Designing a minibinder for ribosomal protein bS6

The target is small ribosomal subunit protein bS6 from a Pseudobdellovibrionaceae bacterium.

Target sequence: MATANVNNYESVIILDPTLSEDQQKDFFKKHQATIKEYDGEINHLDTWGQRALANPIKKVHRGTYFHTTFTANSNCVAELERTMLINDSVLRFIHVRLDNRTPIAKHLEQFKEALVESNRRTQEREAKIQAKKAMRKVRKPSVGK

Starting binder sequence: QNYYPDYPLILNLLIRRMLQLLDNGDEVPEKQIEEAKEMFEEYKEAVEEDDDDDDDEEAEEIEELMRELRRRLERARQ

Predicted structure:
Amino acid sequence: MATANVNNYESVIILDPTLSEDQQKDFFKKHQATIKEYDGEINHLDTWGQRALANPIKKVHRGTYFHTTFTANSNCVAELERTMLINDSVLRFIHVRLDNRTPIAKHLEQFKEALVESNRRTQEREAKIQAKKAMRKVRKPSVGK
Amino acid sequence: QNYYPDYPLILNLLIRRMLQLLDNGDEVPEKQIEEAKEMFEEYKEAVEEDDDDDDDEEAEEIEELMRELRRRLERARQ
């Protein structure tokens, strides 16, 4: 058993927002096949839905975000990234090596807690933006021609 | 344009995972370090261009995490 080269990984993948659910499933089916070829297994896969991009990637202003954790030998990430770089449907990908001494479930819990906090802060930012809009509406409109 | 709303979450993830590796005495992949640096610069530029976020607690937290990461990486080189 060649387990000395198996590591835990975490990744964020942003896909073209025009992909259907079936096309997304096909993408991750191939993703899983590669991981299995490299003695790995997907632990979890979730989506955050579509989100706006700060800077357009390939003239696309939105993306569909996925978060996944998996195990694989150390050569898997290089192969995943090689195929993603030439796939026009993949807008961005980030792969992170995880500490093997901490269980994947704990890493996932930490990520979910961070995601909840991120959503809370987004709501607060949106509330500030709406409050500033309300203050601007007290001024005369710029449509005074 | 506004900064990308998920940058603080993704940067937080990247930096904290690298700090965890360093805490255990593990090697941090150079590619992870470069991706964090690149994304941090993109984030800083986006925050600086937004007139409305001078007191953004998220930006301060990410800057502190990045400073801690840089400090730890420098010590690991010694």

All structures and binding outcomes described here are computational predictions, and none comes from an experiment.

Is a colleague right to suspect that changing the binder's glutamate 35 to leucine weakens binding relative to the starting design?

Prediction: No, binding is comparable. Binder Glu35 sits in helix 2 near the like charge of target Glu81, whereas leucine rests against target Ile94. Trading a repulsion for a nonpolar contact looks attractive, but brings no clear benefit here. The starting design remains the running best.

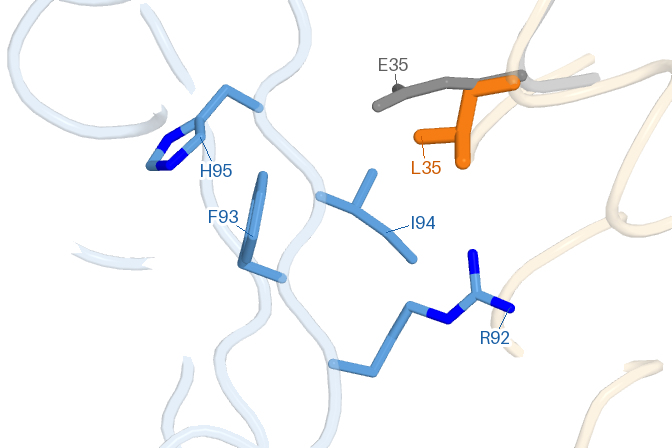
Binder glutamate 35 to leucine, with the old side chain in gray, the new one in orange, and target Arg92, Phe93, Ile94 and His95 in blue. Each close-up shows one of several predicted models, with close polar atoms joined by dashes; the text follows the consensus of the predictions, so the two can differ.

Could you say whether changing the binder's leucine 9 to lysine, aspartate 26 to tyrosine and glutamate 61 to aspartate favours binding?

Prediction: No, it is strongly unfavourable, and the step is discarded. Binder Leu9, in helix 1, lies among target Trp48, Phe111, Ala114, Leu115 and Ser118. Binder Asp26 grazes target Asp99, and binder Glu61 forms a salt bridge with target Arg121. The variant cannot be placed reliably. A charge in leucine's largely nonpolar surroundings is a likely cause, though it is not tested alone.

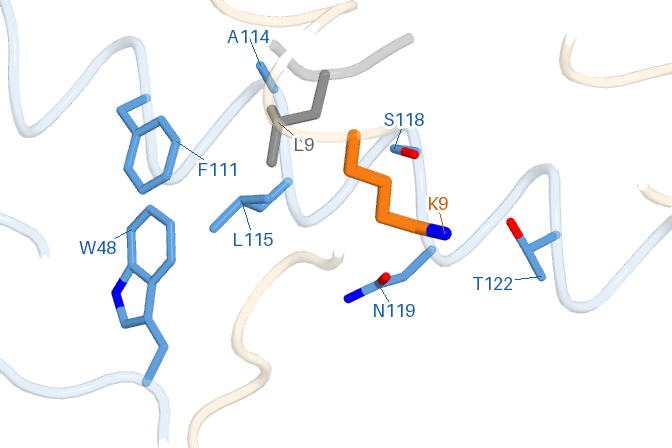
Binder leucine 9 to lysine, with target Trp48, Phe111, Ala114, Leu115 and Ser118.

Say we change the binder's proline 29 to alanine and glutamate 58 to leucine. Gain, loss, or no real change in binding?

Prediction: Loss, so neither is kept. Binder Pro29 leans on target Arg97 from a loop, and binder Glu58 meets target Arg121 from helix 3. The variant has no dependable bound arrangement. A floppier loop or the removal of an acid beside arginine could be responsible.

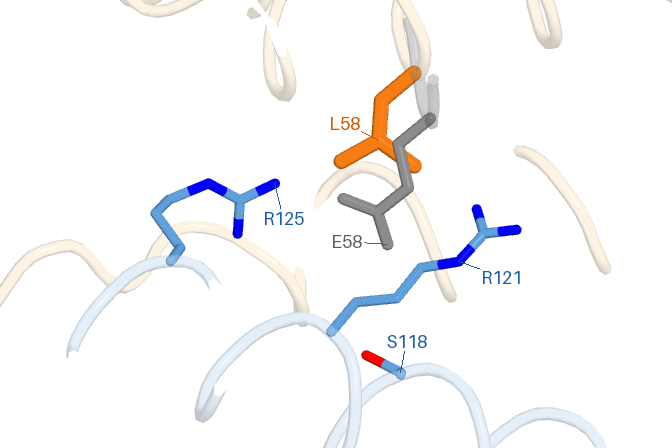
Binder glutamate 58 to leucine, overlaid on the earlier pose, with target Ser118, Arg121 and Arg125.

Would a binder with aspartate 6 to methionine and aspartate 52 to valine improve on the running best?

Prediction: No, it is roughly equal and is set aside. Binder Met6 gives up aspartate's salt bridge to target Arg51, keeps contact with target Tyr65 and adds target Trp48, so the effects may cancel. Binder Val52, at a previously unengaged loop position, only brushes target Arg125.

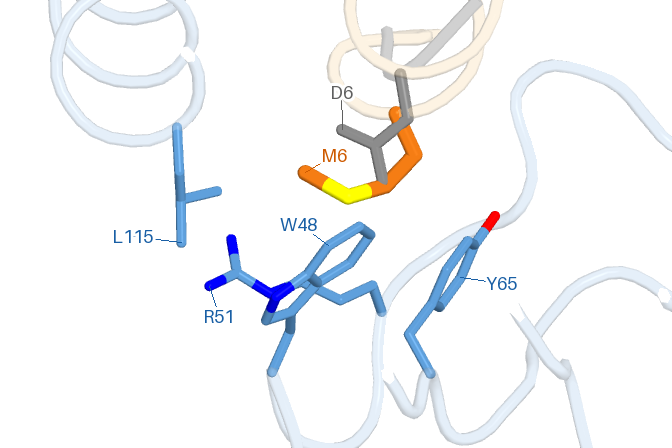
Binder aspartate 6 to methionine, with target Trp48, Arg51, Tyr65 and Leu115.

Is it true that changing the binder's tyrosine 3 to valine, glutamate 42 to aspartate and glutamate 58 to histidine weakens binding?

Prediction: Yes, and the running best stands. Binder positions 3 and 58 lose their contacts with target Arg125 and Arg121 respectively, while binder Asp42 preserves the salt bridge to target Arg92. The binder also shifts, bringing its Tyr4 and Pro5 onto target Trp48 in place of its Leu9. No single substitution can be blamed.

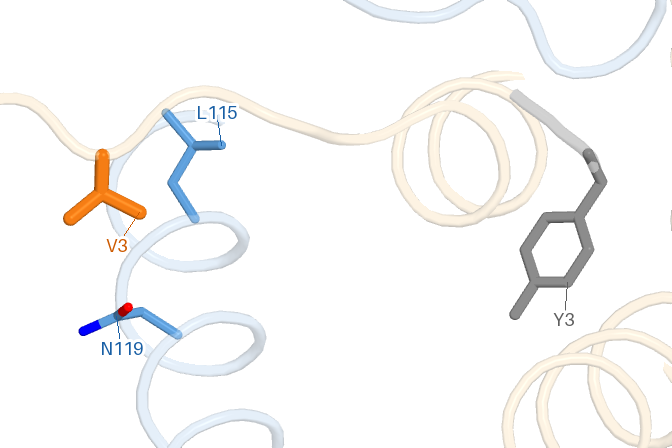
Binder tyrosine 3 to valine, with the old binder overlaid on the new pose, beside target Leu115 and Asn119.

Is changing the binder's tyrosine 3 to isoleucine, on its own, favourable for binding?

Prediction: It is neutral and is not kept. Tyrosine lies against target Arg125, whereas isoleucine only skims target Asn55. The aromatic contact from this loop therefore seems dispensable.

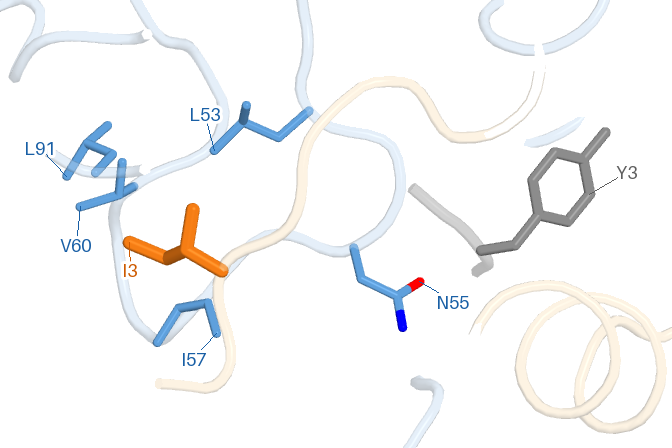
Binder tyrosine 3 to isoleucine, with the old binder overlaid on the new pose, beside target Leu53, Asn55 and Val60.

Suppose we change the binder's arginine 16 to asparagine, aspartate 54 to glutamate and glutamate 74 to arginine. Does binding rise, fall or hold?

Prediction: No real change, so none is adopted. These positions make no lasting contact with the target before or after. Elsewhere, binder Tyr4 leaves target Ala54 and hydrogen bonds to target Arg125, which binder Tyr3 releases.

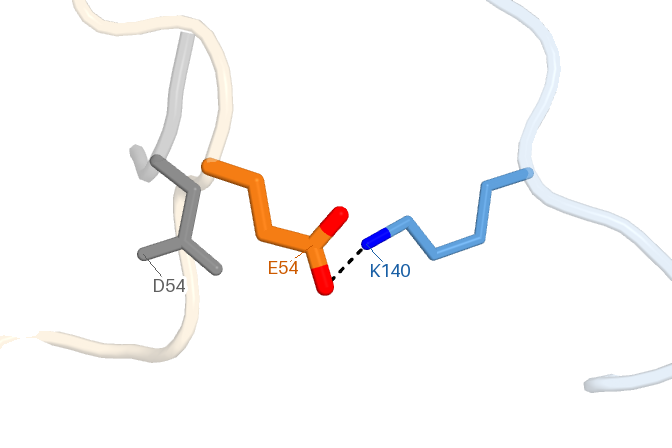
Binder aspartate 54 to glutamate, with target Lys140.

Would changing the binder's leucine 21 to alanine be an improvement on the running best?

Prediction: No, it is a setback, and leucine stays. Binder Leu21, in helix 1, lies against target Asp99, and with alanine the binder finds no convincing placement. Leucine's bulk probably helps seat the helix against this target loop, even though its neighbour is charged.

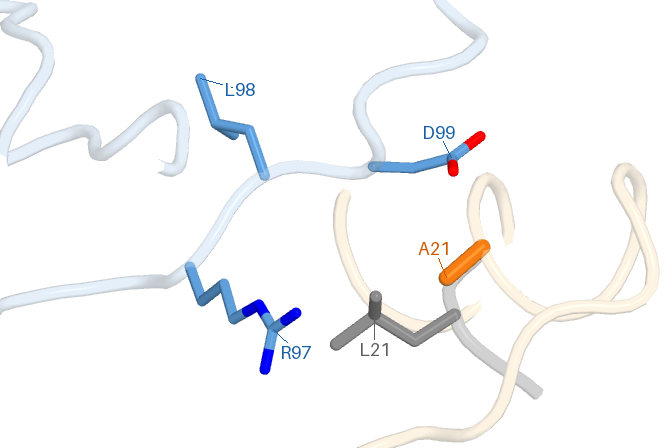
Binder leucine 21 to alanine, with target Arg97, Leu98 and Asp99.

A colleague expects poorer binding after changing the binder's lysine 31 to arginine. Do you agree?

Prediction: No, binding is comparable, and lysine is retained. Both side chains reach from helix 2 to form a salt bridge with target Glu81, suggesting that either positive group serves.

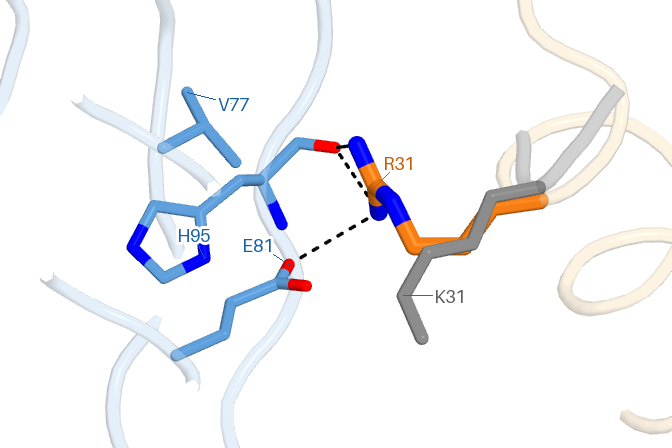
Binder lysine 31 to arginine, with target Val77, Glu81 and His95.

Could you say whether changing the binder's isoleucine 10 to leucine is favourable?

Prediction: Yes, favourable, and this becomes the running best. Binder Ile10, in helix 1, makes only glancing contact with target Tyr65 and Ile94. Leucine settles onto Val12 and Ile94 in the target's strands. The two side chains are the same size, but leucine branches farther from the backbone, which probably fits this nonpolar surface better.

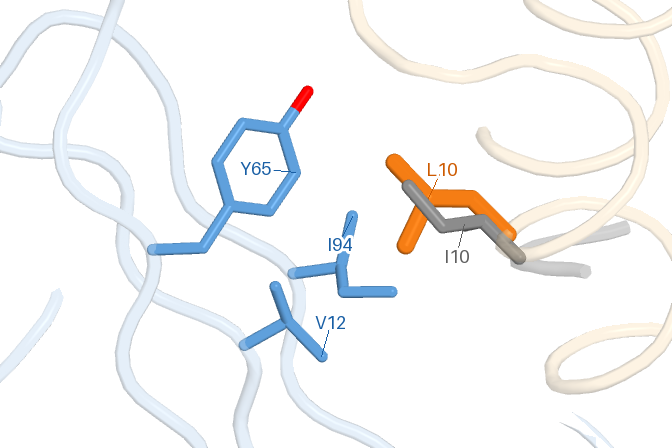
Binder isoleucine 10 to leucine, with target Val12, Tyr65 and Ile94.

Say we change the binder's glutamine 20 to leucine, glutamate 27 to aspartate and glutamate 35 to tyrosine. Gain, loss, or no real change?

Prediction: Loss, and all three are dropped. Binder Leu20 cannot make glutamine's hydrogen bond to target Gln110, and binder Arg17 loses one to target His107. These losses may outweigh the new hydrogen bonds from the backbone of binder Asp27 to target Arg97 and from binder Tyr35 to target Arg92. Binder position 35 touches target Ile94 in both designs.

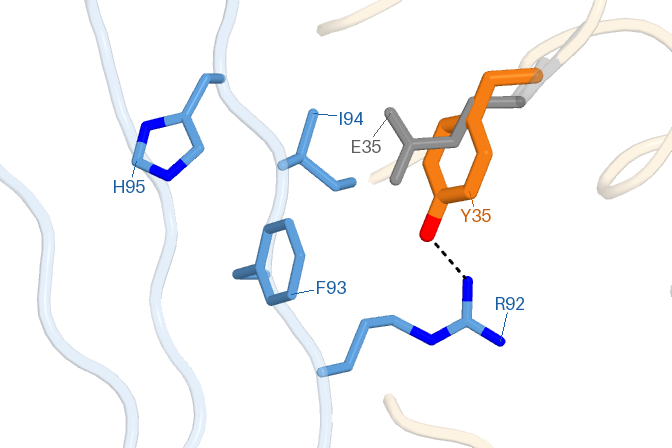
Binder glutamate 35 to tyrosine, with target Arg92, Phe93, Ile94 and His95.

Would a binder with glutamine 1 to serine, aspartate 6 to proline and asparagine 24 to alanine improve on the running best?

Prediction: Yes, an improvement, and all three carry forward. Binder position 1 stays out of steady contact. Binder Pro6 exchanges a salt bridge with target Arg51 for packing against target Tyr65. Binder Ala24 gives up asparagine's hydrogen bond to target Asp99, while its backbone bonds to target Arg101. Proline may also steady its loop, but the credit belongs to the set.

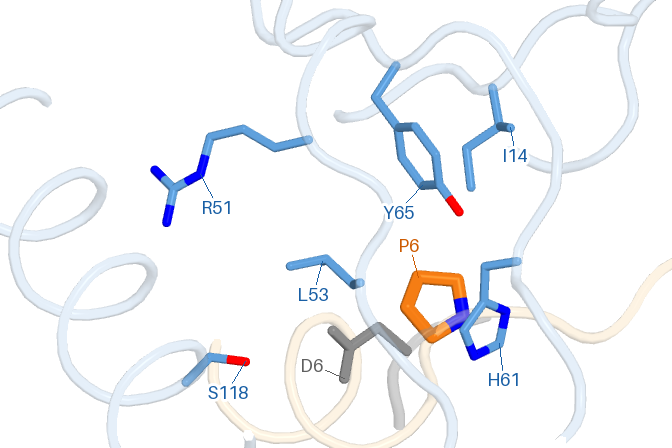
Binder aspartate 6 to proline, with target Arg51, Leu53 and Tyr65.

Is it true that changing the binder's leucine 10 to lysine and glutamate 57 to tyrosine weakens binding?

Prediction: Yes, greatly, so the running best stands. The variant has no reliable position on the target. Binder Glu57 has no steady contact to lose, so the likelier cause is lysine bringing a charge to target Val12 and Ile94, where leucine fits.

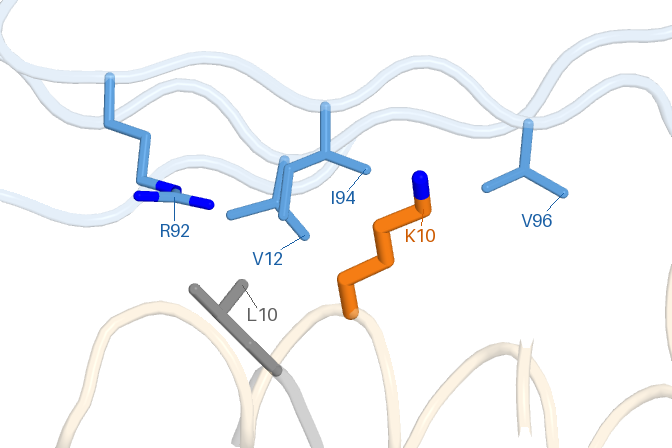
Binder leucine 10 to lysine, with target Val12, Arg92, Ile94 and Val96.

Is it favourable to change the binder's tyrosine 3 to phenylalanine and glutamate 35 to lysine?

Prediction: No, unfavourable, and neither is kept. Binder Phe3 gains a contact with target Arg51, where tyrosine now has no steady partner. However, binder Lys35 replaces a loosely engaged glutamate with a positive charge near target Arg92, and the salt bridge from binder Lys31 to target Glu81 disappears. Poorer charge matching plausibly outweighs the added contact.

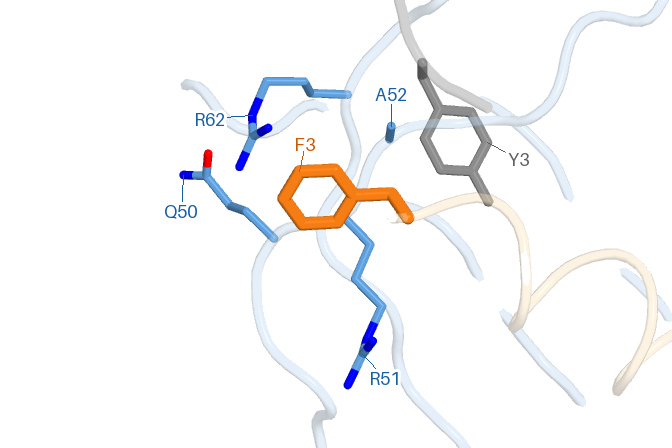
Binder tyrosine 3 to phenylalanine, with the old binder overlaid on the new pose, beside target Gln50, Arg51 and Arg62.

Suppose we change the binder's arginine 17 to valine and aspartate 54 to tryptophan. Gain, loss, or no real change?

Prediction: A large loss, and the step is discarded. Binder Arg17 forms a salt bridge with target Glu10, hydrogen bonds to target His107 and Gln110, and lies along target Val96 and Leu98. Short, nonpolar valine cannot reproduce that network, and no trustworthy pose emerges. Binder Asp54 merely grazes target Arg125, so losing Arg17 is the more probable cause.

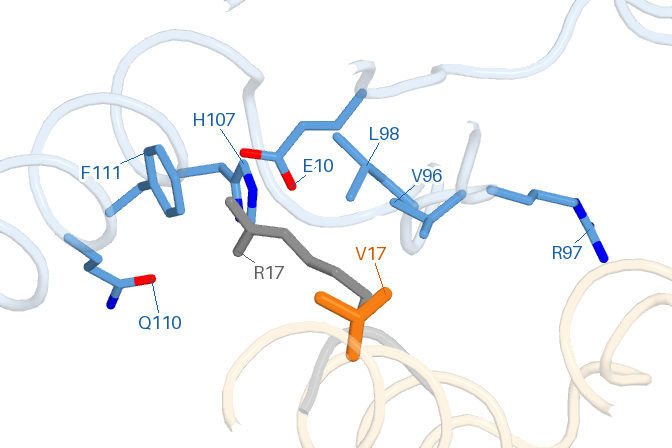
Binder arginine 17 to valine, with target Glu10, Val96, Leu98, His107 and Gln110.

Would a binder with proline 6 to phenylalanine, glutamine 32 to alanine and glutamate 58 to aspartate improve on the running best?

Prediction: No, it is far worse and is rejected. Binder Phe6 meets target Trp48, Arg51 and Leu115 instead of Tyr65. Binder Ala32 loses glutamine's contact with target Val96 and its hydrogen bond to the backbone of target Arg97, while binder Asp58 loses a salt bridge to target Arg125. The pose shifts, and binder Leu10, Leu14 and Arg17 all give up contacts. Unseating helix 1 probably costs more than the new contacts repay.

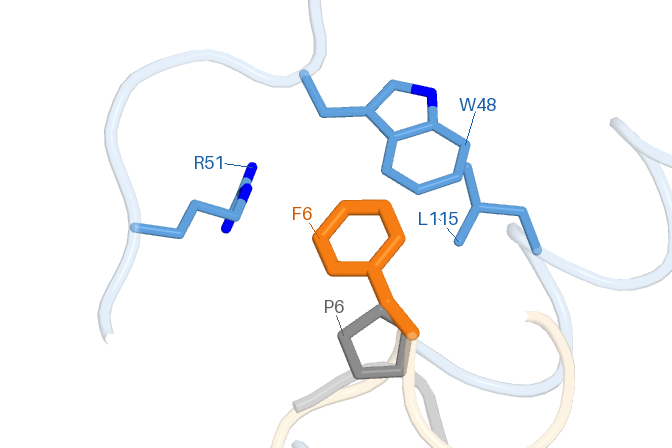
Binder proline 6 to phenylalanine, with the old binder overlaid on the new pose, beside target Trp48, Arg51 and Leu115.

A colleague thinks that changing the binder's glutamate 35 to leucine, aspartate 50 to leucine and glutamate 58 to tyrosine weakens binding. Is that so?

Prediction: Yes, by a wide margin, and none is kept. Binder Leu35 firms up contact with target Ile94, and binder Leu50 newly brushes target Arg125. Binder Tyr58 trades the salt bridge to that arginine for contact with target Ser118 and Arg121. Binder Leu14 leaves target Ile94, and binder Lys31 parts from target Glu81. The lost salt bridges may matter, but the contacts do not fully explain so large a drop.

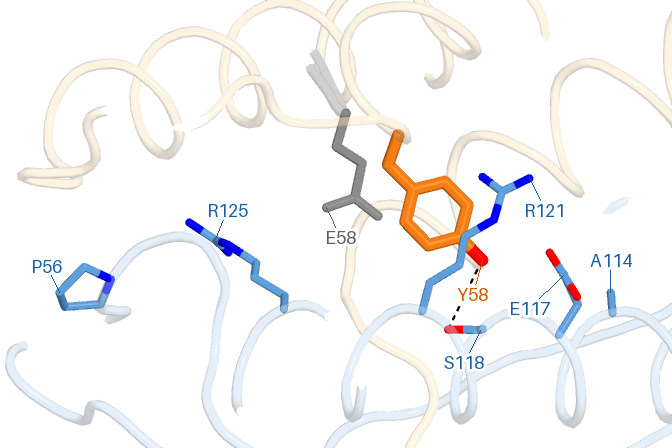
Binder glutamate 58 to tyrosine, with target Ser118, Arg121 and Arg125.

Could you say whether changing the binder's leucine 13 to valine and aspartate 26 to glutamate favours binding?

Prediction: Yes, favourable, and both join the running best. Binder Val13 keeps contact with target Ile94 and Phe111 but no longer presses on target Glu10. Binder Glu26 remains near the like charge of target Asp99, yet now forms a salt bridge with target Arg97 and a hydrogen bond to the backbone of target Asn100. Binder Asp56 also pairs with target Arg125. Glutamate's longer reach is a plausible explanation, though neither substitution is tested alone.

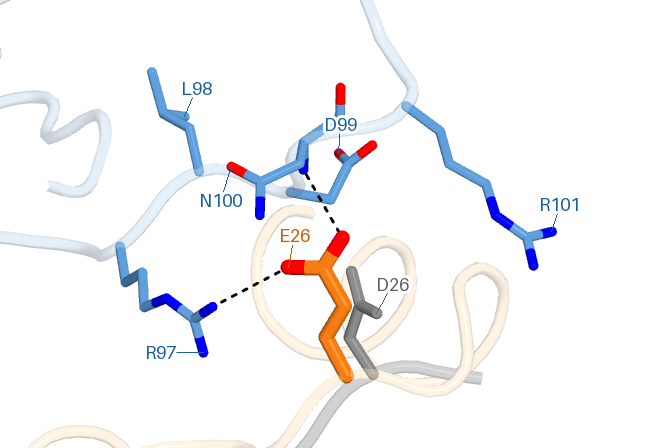
Binder aspartate 26 to glutamate, with target Arg97, Asp99 and Asn100.

Say we change the binder's glutamate 42 to aspartate by itself. Gain, loss, or no real change?

Prediction: No real change, and glutamate stays. The shorter side chain in helix 2 loses the salt bridge to target Arg92, and binder Asp56 loses its bridge to target Arg125. Neither pairing appears essential, perhaps because water competes well for such charges.

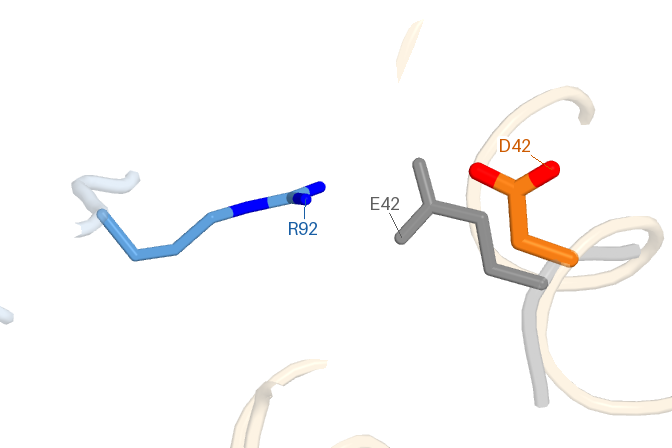
Binder glutamate 42 to aspartate, with target Arg92.

The best design overall is predicted to bind far better than the start, with a confidently modelled interface. It carries glutamine 1 to serine, aspartate 6 to proline, isoleucine 10 to leucine, leucine 13 to valine, asparagine 24 to alanine and aspartate 26 to glutamate.

Final binder sequence: SNYYPPYPLLLNVLIRRMLQLLDAGEEVPEKQIEEAKEMFEEYKEAVEEDDDDDDDEEAEEIEELMRELRRRLERARQ

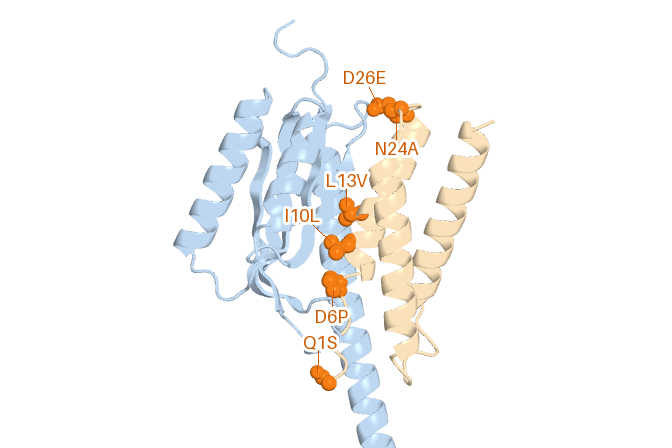
The final complex, with the target in pale blue, the binder in pale orange, and side chains that differ from the start as orange spheres.

The predictions favour a binder whose helix 1 presents a well-fitted nonpolar face. Binder Leu9 meets the target helix at Ala114 and Leu115, while binder Leu10, Val13 and Leu14 cover target Val12, Ile94, Val96 and Phe111. Single substitutions support leucine over isoleucine at binder position 10 and over alanine at position 21. Grouped substitutions suggest keeping binder Arg17 for its network around target Glu10 and His107, and binder Gln20 and Gln32 for their hydrogen bonds.

Around this core, the favoured combinations place binder Pro6 against target Tyr65, a small alanine at binder position 24, and binder Glu26 within reach of target Arg97. Binder position 31 accepts lysine or arginine, and positions 3 and 42 tolerate some change.

The predictions argue against lysine at binder positions 9, 10 and 35, and against replacing binder Glu58, although each of these warnings rests on steps with several substitutions. They also discourage adding nonpolar contacts for their own sake, especially when helix 1 loses contacts in exchange.